# Mutating a nanobody against an SRPBCC domain protein

The target was an SRPBCC domain-containing protein from an Anaerolineales bacterium: MATVDEIRREIELPHRPDRVWQAITDPTQVAQWFGDHVSYELTPGAPMHMAWDQFGEVSGRIEVVEPTSRFAFRWRATGVPESEPMTARNSTLVTYYLDAIPAGTRLIVSETGFATLPEALRIAALRENNHGWDVELAEFLAYLKGGPA

The starting binder was a nanobody: QVQLVESGGGPVEAGGSLRLSCAASGRNLDNLVMAWFRQAPGKEREFLSVLVIFDDKSSIADSVKGRFTMSRDPAKITVYLQMNGLKPEDTAVYYCAADQHPSYKGVNSESKYDDWGQGTQVTVSS

Predicted starting complex, target first:
């Protein structure tokens, strides 16, 4: 069997690309759906930090900022302690792609790099992050409709 | 919309153990976020633990970590709070709470939860 490298979700949103862009990139807005505490400057190379009061924390680095088109960050894989320096063998890349469509915006969320993780870490990260993206994207949809559920 | 019934409270001596249960019934139970809170006389409700039914992820508040654990019945929507090493300061009414929107965010806040049980009294004697 091929080694899985990607988690991917695609949704179509009845909102303009600039609205969706702000919701996924502005830390104040991201904190409304993707964590309890979110901190970073929206600049390639900047450190980023996200925390859930009861479900842990993660840090990483902003990689790509292409307004209304593409936003990417790299973060430690599930189970990697914050004390370990981030490397390609203990982190994955999250990329949001936005395309304008007649009804609003098509958003693709892609997390890649699982194949570069040691096997045990890869298996755990794939399981946890598939569930996590389902939960977080449901919160995102609720947030866009006018606030938290 | 979700009915919650707590059970398993009662008197217990210091150092003892109790297991609380909360049974959920109603519609749309597969995505519940279920939590335990407690309220001691004259104090605000205190978050103790949470379990997200969708993926079985759980967390315990730091104040009781190591003594309390949360779990669920795999066959039905019933959650448990196992309480060990009980102290007189654990005396409180214990409440089960639920919300039908799966979430990892804000789960330690009372305001997240729309549905609450009537509570079960735990009394720890010295």
């Amino acid at each position: 069997m091929a080694t899985v490298d990607e988690i991917r979700r695609e949704i179509e949103l009845p909102h303009r690309p600039d609205r969706v862009w702000q919701a996924i990139t502005d830390p104040t807005q991201v904190a409304q759906w993707f964590g309890d505490h979110v901190s970073y400057e929206l600049t390639p190379g900047a450190p980023m930090h996200m925390a859930w009061d009861q479900f842990g924390e993660v840090s990483g680095r902003i990689e790509v900022v292409e307004p209304t088109s593409r936003f990417a960050f790299r973060w430690r894989a599930t189970g990697v302690p914050e004390s370990e320096p981030m490397t390609a063998r203990n982190s994955t890349l999250v990329t949001y792609y936005l395309d304008a469509i007649p009804a609003g915006t098509r958003l693709i969320v892609s997390e890649t790099g699982f194949a570069t993780l040691p096997e045990a870490l890869r298996i755990a990260a794939l399981r946890e992050n598939n569930h996590g993206w389902d939960v977080e994207l449901a919160e995102f949809l609720a947030y866009l409709k006018g606030g938290p559920a | 919309q979700v009915q919650l019934v707590e059970s398993g409270g009662g008197p217990v001596e210091a150092g003892g153990s109790l297991r609380l249960s909360c049974a959920a019934s109603g519609r749309n139970l597969d995505n519940l976020v279920m939590a335990w809170f407690r309220q001691a006389p004259g104090k605000e409700r205190e978050f103790l633990s949470v379990l997200v039914i969708f993926d079985d992820k759980s967390s315990i508040a730091d104040s009781v970590k190591g003594r309390f654990t949360m779990s669920r019945d795999p066959a039905k929507i019933t959650v448990y709070l196992q309480m060990n090493g009980l102290k007189p300061e654990d005396t409180a009414v214990y409440y089960c709470a639920a919300d039908q929107h799966p979430s990892y965010k804000g789960v330690n806040s009372e305001s997240k939860y729309d549905d609450w049980g009537q509570g079960t009294q735990v009394t720890v004697s010295s």

Residues are numbered sequentially along each chain, not by an antibody scheme. Every structure and binding effect described here was predicted by computation, not measured.

One side of the target site offered the aromatic strand residues Trp52 and Phe55, the loop residue Gln54 and the acidic Asp36. The other was a helix carrying Glu128, His131, Val135, Glu139 and Ala142. The nanobody reached both mainly through its CDR2 and CDR3 loops. Each mutant was built on the best design so far, the incumbent, and compared with it.

1. F54I/K57R/H101R was predicted to be helpful and became the incumbent. In CDR2, Ile54 only grazed the target helix that the phenyl ring had rested on, while Arg57 stayed against target Phe55 without the lysine's salt bridge to Glu128. In CDR3, Arg101 lay against target Ala142 instead of Ala138 and Glu139. These contacts did not explain the gain or single out a mutation.

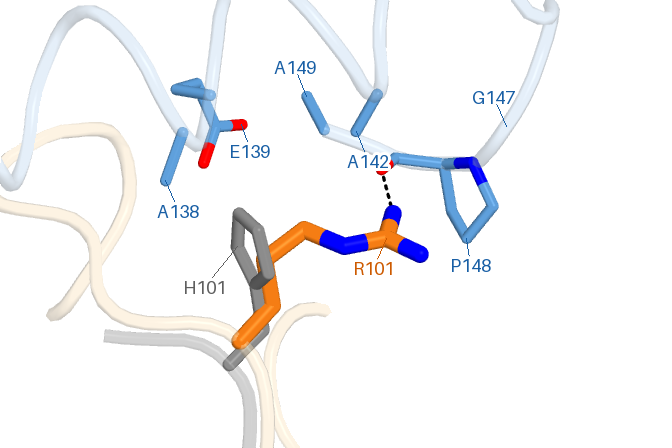
H101R near target Ala138, Glu139 and Ala142, with the old side chain in gray, the new one in orange and target residues in blue. Throughout, dashed lines are the polar contacts of just the one model drawn; the text goes by what most predictions agree on, which may be fewer bonds.

2. R57L/K105Y made predicted binding much weaker, and the nanobody could no longer be placed reliably. Binder Arg57 had leaned on target Phe55, and binder Lys105 had hydrogen-bonded to the target backbone at Ala31 and Gly35. A flexible amine suits backbone carbonyls, and a rigid tyrosine probably could not imitate it, though the leucine may have contributed.

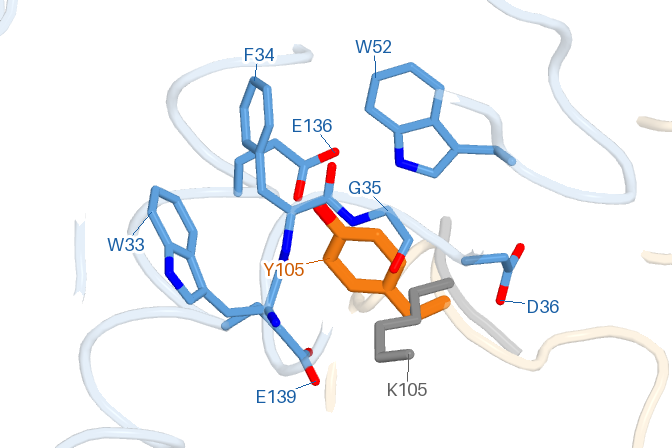
K105Y superimposed on the earlier design's pose, near target Trp33, Gly35 and Asp36.

3. L32I/D55A/K112R was predicted to be harmful. Binder positions 32 and 112 had no lasting contact before or after, while Ala55 exchanged packing against target His131 for a backbone hydrogen bond to it. CDR3 lost contacts with target Gly132, Glu139 and Ala142, so the cost may have been indirect.

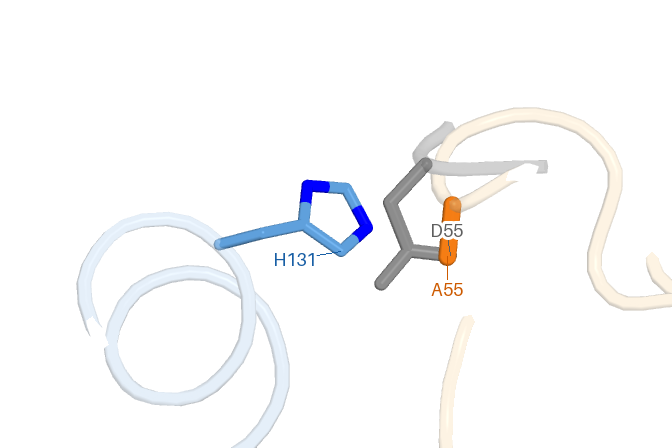
D55A beside target His131.

4. With V33T/G106S, predicted binding was stronger, and both mutations were carried forward. Binder Ser106 kept the glycine's backbone hydrogen bond to target Asp36 and added its hydroxyl, a natural partner for a carboxylate. Binder position 33 stayed off the interface, and Val52 eased away from target Phe55. The new bond was a plausible cause, although the serine was never tested alone.

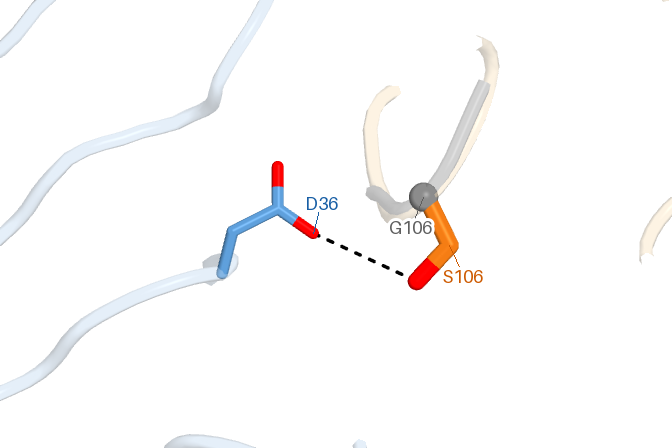
G106S beside target Asp36.

5. P102W/S106H was predicted to be very harmful. His106 preserved the hydrogen bonding to target Asp36, and Trp102 spread from the proline's spot on target Val135 onto His131 and Gly132. However, binder Asp55, Arg101 and Ser103 lost their packing along that helix, despite a new salt bridge from Arg101 to target Glu139. The bulky indole may have displaced its neighbors.

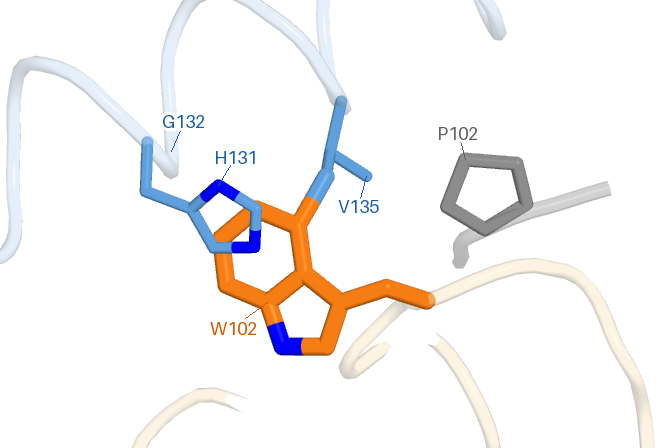
P102W with target His131, Gly132 and Val135.

6. V52A/S59D gave far weaker predicted binding and no dependable model of the complex. Binder Val52 had only brushed target Phe55, but Ser59 had fitted against that ring while hydrogen-bonding to the side chain and backbone of target Gln54. Aspartate brings a charge and lacks serine's donor hydroxyl, which likely spoiled that arrangement.

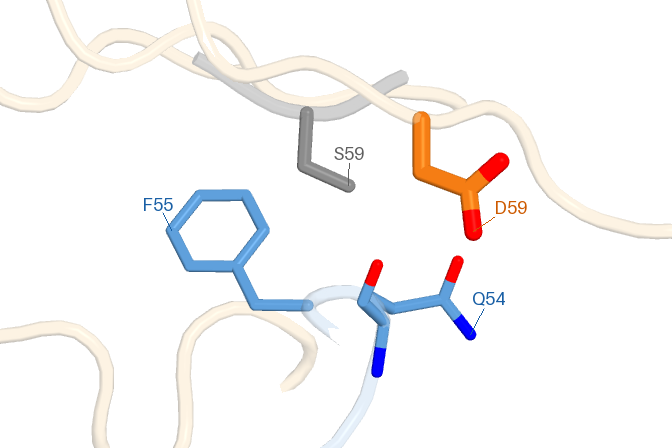
S59D with target Gln54 and Phe55.

7. D99L/K112R was predicted to be harmless but no improvement, so the incumbent stayed. Binder position 99 made no stable contact as either residue. Arg112 turned the lysine's glancing contact with target Glu139 into a salt bridge, and binder Arg101 joined it, while Lys105 lost its packing on target Gly35. Exposed charge pairs compete with water, which may be why they bought so little.

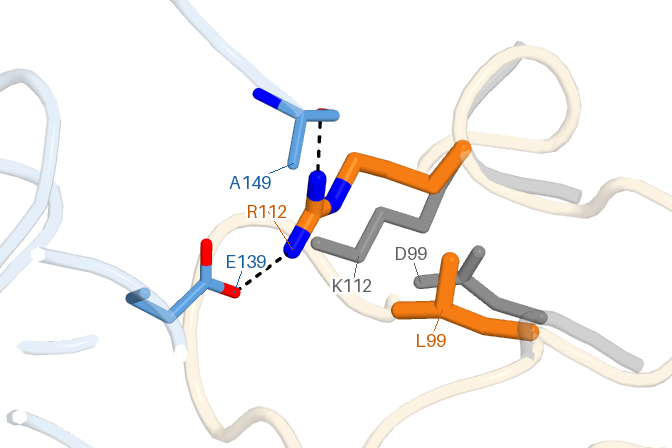
K112R and D99L with target Glu139 and Ala149.

8. D55A/N108S left predicted binding about the same and was not kept. Ala55 sat against target His131 as the aspartate had, suggesting that this contact needed no charge. The shorter Ser108 gave up most of the asparagine's contact with target Gln54, at no evident net cost.

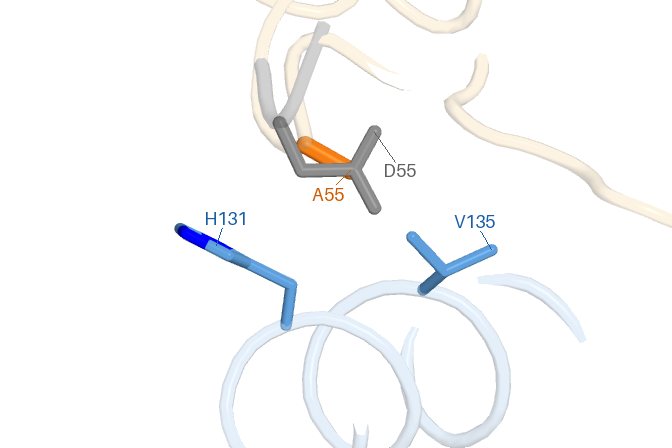
D55A with target His131 and Val135.

9. Predicted binding was weaker for R57H/K112R. His57 only skimmed target Phe55 and Glu128, whereas arginine's long chain had lain against the Phe55 ring. This time Arg112 found no lasting partner, and binder Tyr104 lost its hold on target Gly132 and Val135. Looser packing in both loops probably outweighed a new salt bridge between binder Arg101 and target Glu139.

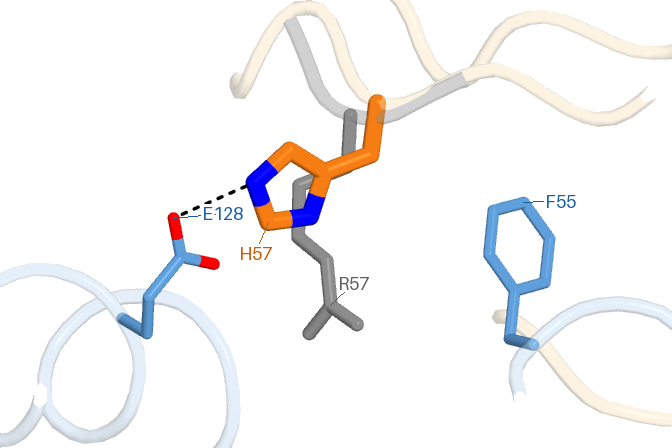
R57H with target Phe55 and Glu128.

10. S59K/Y104F was predicted to be severely harmful, and the nanobody settled into a different pose. Lys59 lost the serine's contacts with target Gln54 and Phe55. Phe104 left the tyrosine's seat among target Trp52, Phe55, Gly132 and Val135, and its backbone bonded to Glu139 instead. The longer lysine, the missing tyrosine hydroxyl or both could have caused the move.

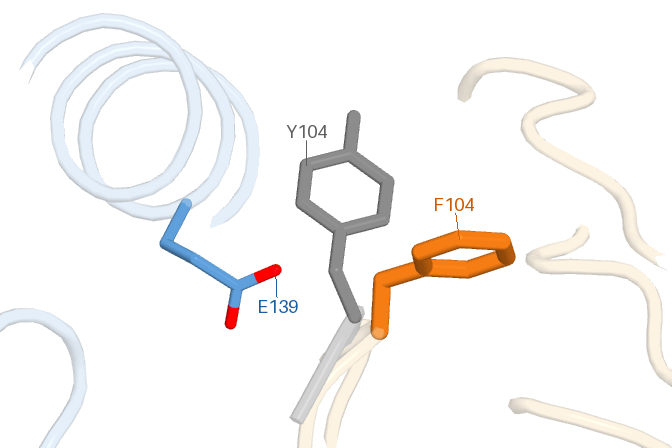
Y104F near target Glu139, with the old binder superimposed on the new pose.

11. I54L/S103N weakened predicted binding. Leu54, like the isoleucine, made only faint contact with the target helix. Asn103 still hydrogen-bonded to target Glu139 but no longer nestled against it, so serine's compactness may have mattered alongside its polarity.

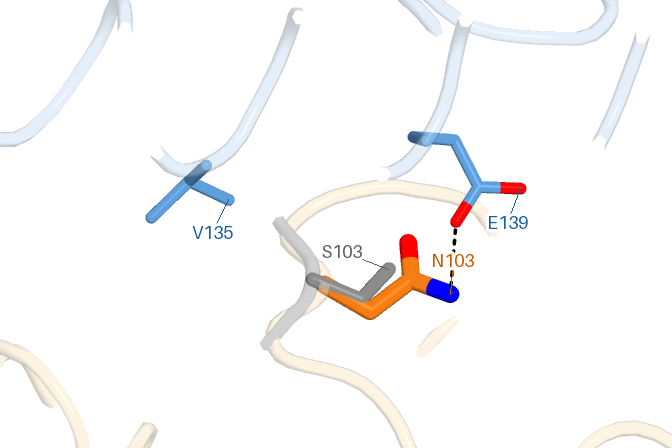
S103N with target Val135 and Glu139.

12. D55Q/K105F was predicted to be very harmful, leaving the binding geometry uncertain. Binder Asp55 had rested on target His131, while Lys105 had combined its hydrogen bonds to the target backbone with a salt bridge to target Asp36. A phenyl ring can supply neither interaction. As with the earlier tyrosine, losing the amine was the likelier cause.

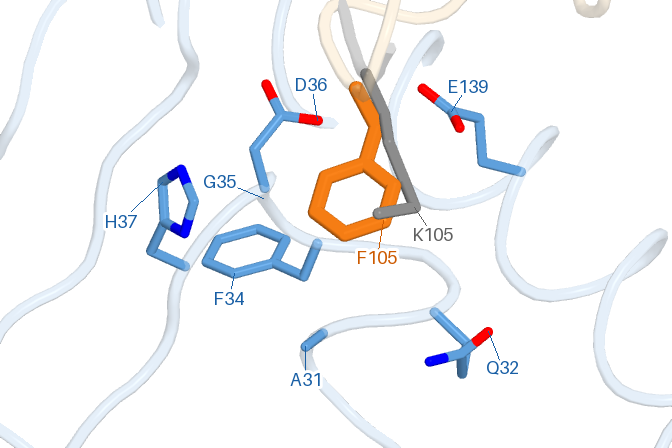
K105F superimposed on the earlier design's pose, near target Ala31, Gly35 and Asp36.

13. Predicted binding was far weaker with S103E/Y104L/S106M, and no trustworthy pose emerged. The mutations put an acid where serine had bonded to target Glu139, removed the ring that met target Trp52 and Phe55, and took away the hydroxyl facing target Asp36. Charge repulsion, poorer packing and lost hydrogen bonding were all plausible but could not be separated.

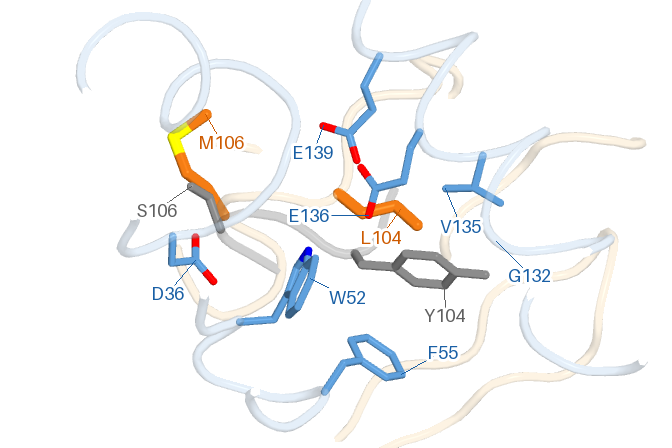
Y104L and S106M superimposed on the earlier design's pose, near target Asp36, Trp52, Phe55 and Val135.

14. Y104N/K112I was predicted to be highly harmful, again without a reliable placement. Binder Lys112 had hardly reached target Glu139, whereas Tyr104 had spanned the site from target Trp52 and Phe55 to Val135. A small polar asparagine probably could not cover that hydrophobic surface.

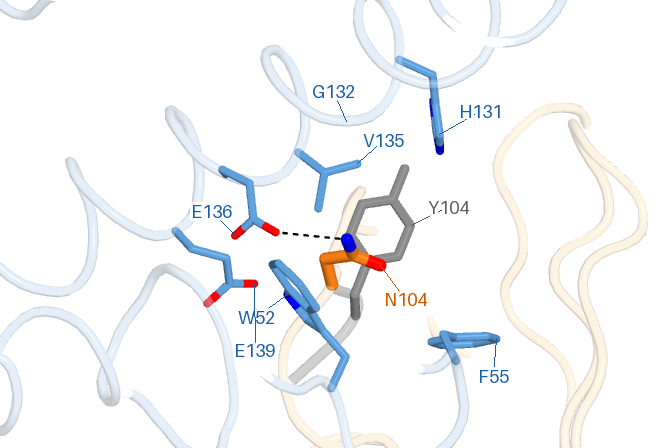
Y104N with target Trp52, Phe55, Gly132 and Val135.

15. S58Y/N108Y led to much weaker predicted binding. Tyr58 stayed on the fringe of target Phe55, like the serine before it, and Tyr108 leaned on target Asp53 rather than Gln54. Since a smaller residue had seemed tolerable at binder position 108, added bulk was a reasonable suspect, but the contacts did not account for so large a loss.

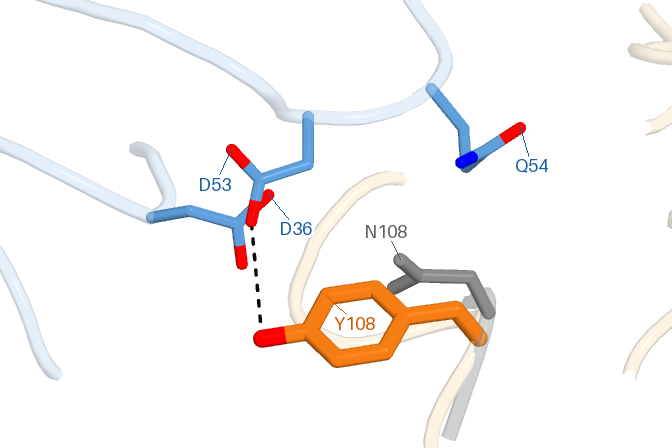
N108Y with target Asp36, Asp53 and Gln54.

16. D55Y/S59D was predicted to be very harmful. Tyr55 reached target Val135 as well as His131, and binder Arg57 gained a salt bridge to target Glu128, yet binder residues 101 to 103 lost packing along the helix. Asp59 still touched target Gln54 but lost the hydrogen bonds and the contact with Phe55, strengthening the case that the serine mattered.

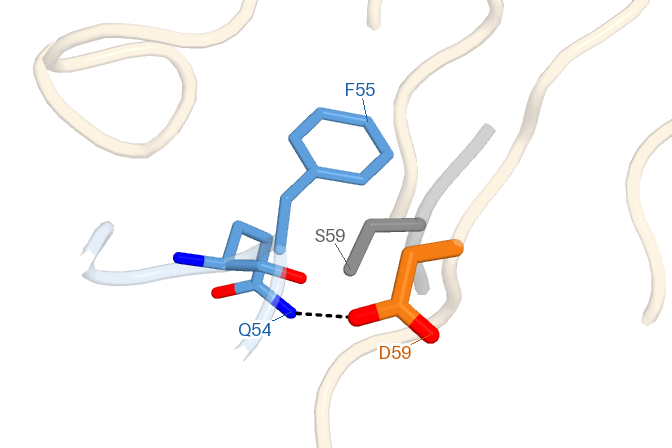
S59D beside target Gln54 and Phe55.

17. D55A/D99L strengthened predicted binding and became the incumbent. Ala55 stayed against target His131, and Leu99 came just within reach of target Glu139. Elsewhere, binder Val52 returned to target Phe55, the backbone of binder Ile54 bonded to His131, and binder Arg101 formed a salt bridge with Glu139. Shedding negative charge near an acidic site may have helped. Each mutation had appeared with other partners without a gain, so neither could take sole credit.

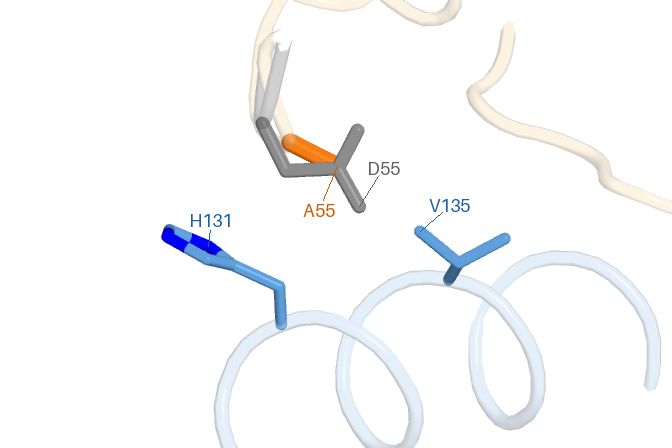
D55A near target His131 and Val135.

18. S59I/S106Y made predicted binding far weaker. Tyr106 still hydrogen-bonded to target Asp36 and also pressed against it. Ile59, which has no hydroxyl, kept target Phe55 but lost Gln54 entirely, and binder Phe47 and Val52 slipped off the same patch. That matched the other replacements of Ser59, though the tyrosine's bulk may have added to the damage.

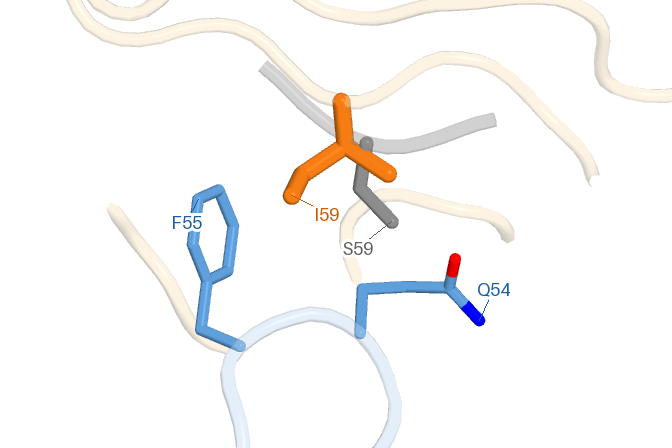
S59I with target Gln54 and Phe55.

The best design was mutant 17, which carried V33T/F54I/D55A/K57R/D99L/H101R/G106S and had a confidently modelled interface, with much stronger predicted binding than the starting nanobody.

Its sequence was: QVQLVESGGGPVEAGGSLRLSCAASGRNLDNLTMAWFRQAPGKEREFLSVLVIIADRSSIADSVKGRFTMSRDPAKITVYLQMNGLKPEDTAVYYCAALQRPSYKSVNSESKYDDWGQGTQVTVSS

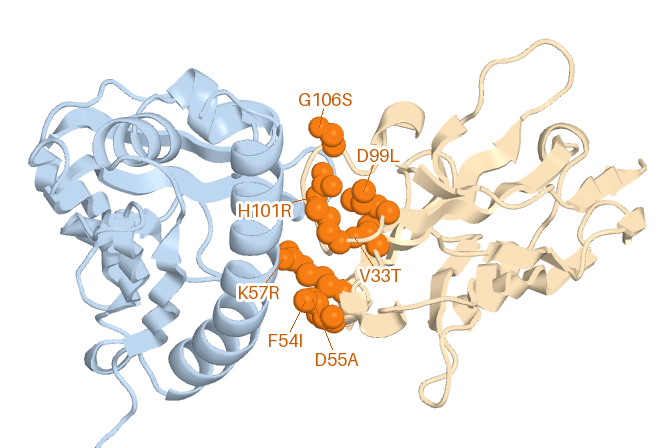
The final complex, with the target in pale blue, the binder in pale orange and the side chains that differ from the start as orange spheres.

Taken together, the predictions favored a binder anchored by Ser59, Tyr104 and Lys105, although these were only ever changed alongside other residues. Position 59 suited a small hydroxyl for target Gln54, position 104 a tyrosine lying between target Trp52, Phe55 and Val135, and position 105 a flexible cation for target Asp36 and the nearby backbone.

Around those anchors, they favored binder serines at 103 and 106 facing target Glu139 and Asp36, and a compact Pro102 against the helix. Binder Arg57 and the valines at 50, 52 and 107 covered target Phe55, while Arg101 and Lys112 paired with target Glu139 in a design lacking the aspartates at 55 and 99. They argued against replacing an anchor, and against large rings at binder positions 58, 102, 105, 106 or 108, even where those rings made new contacts.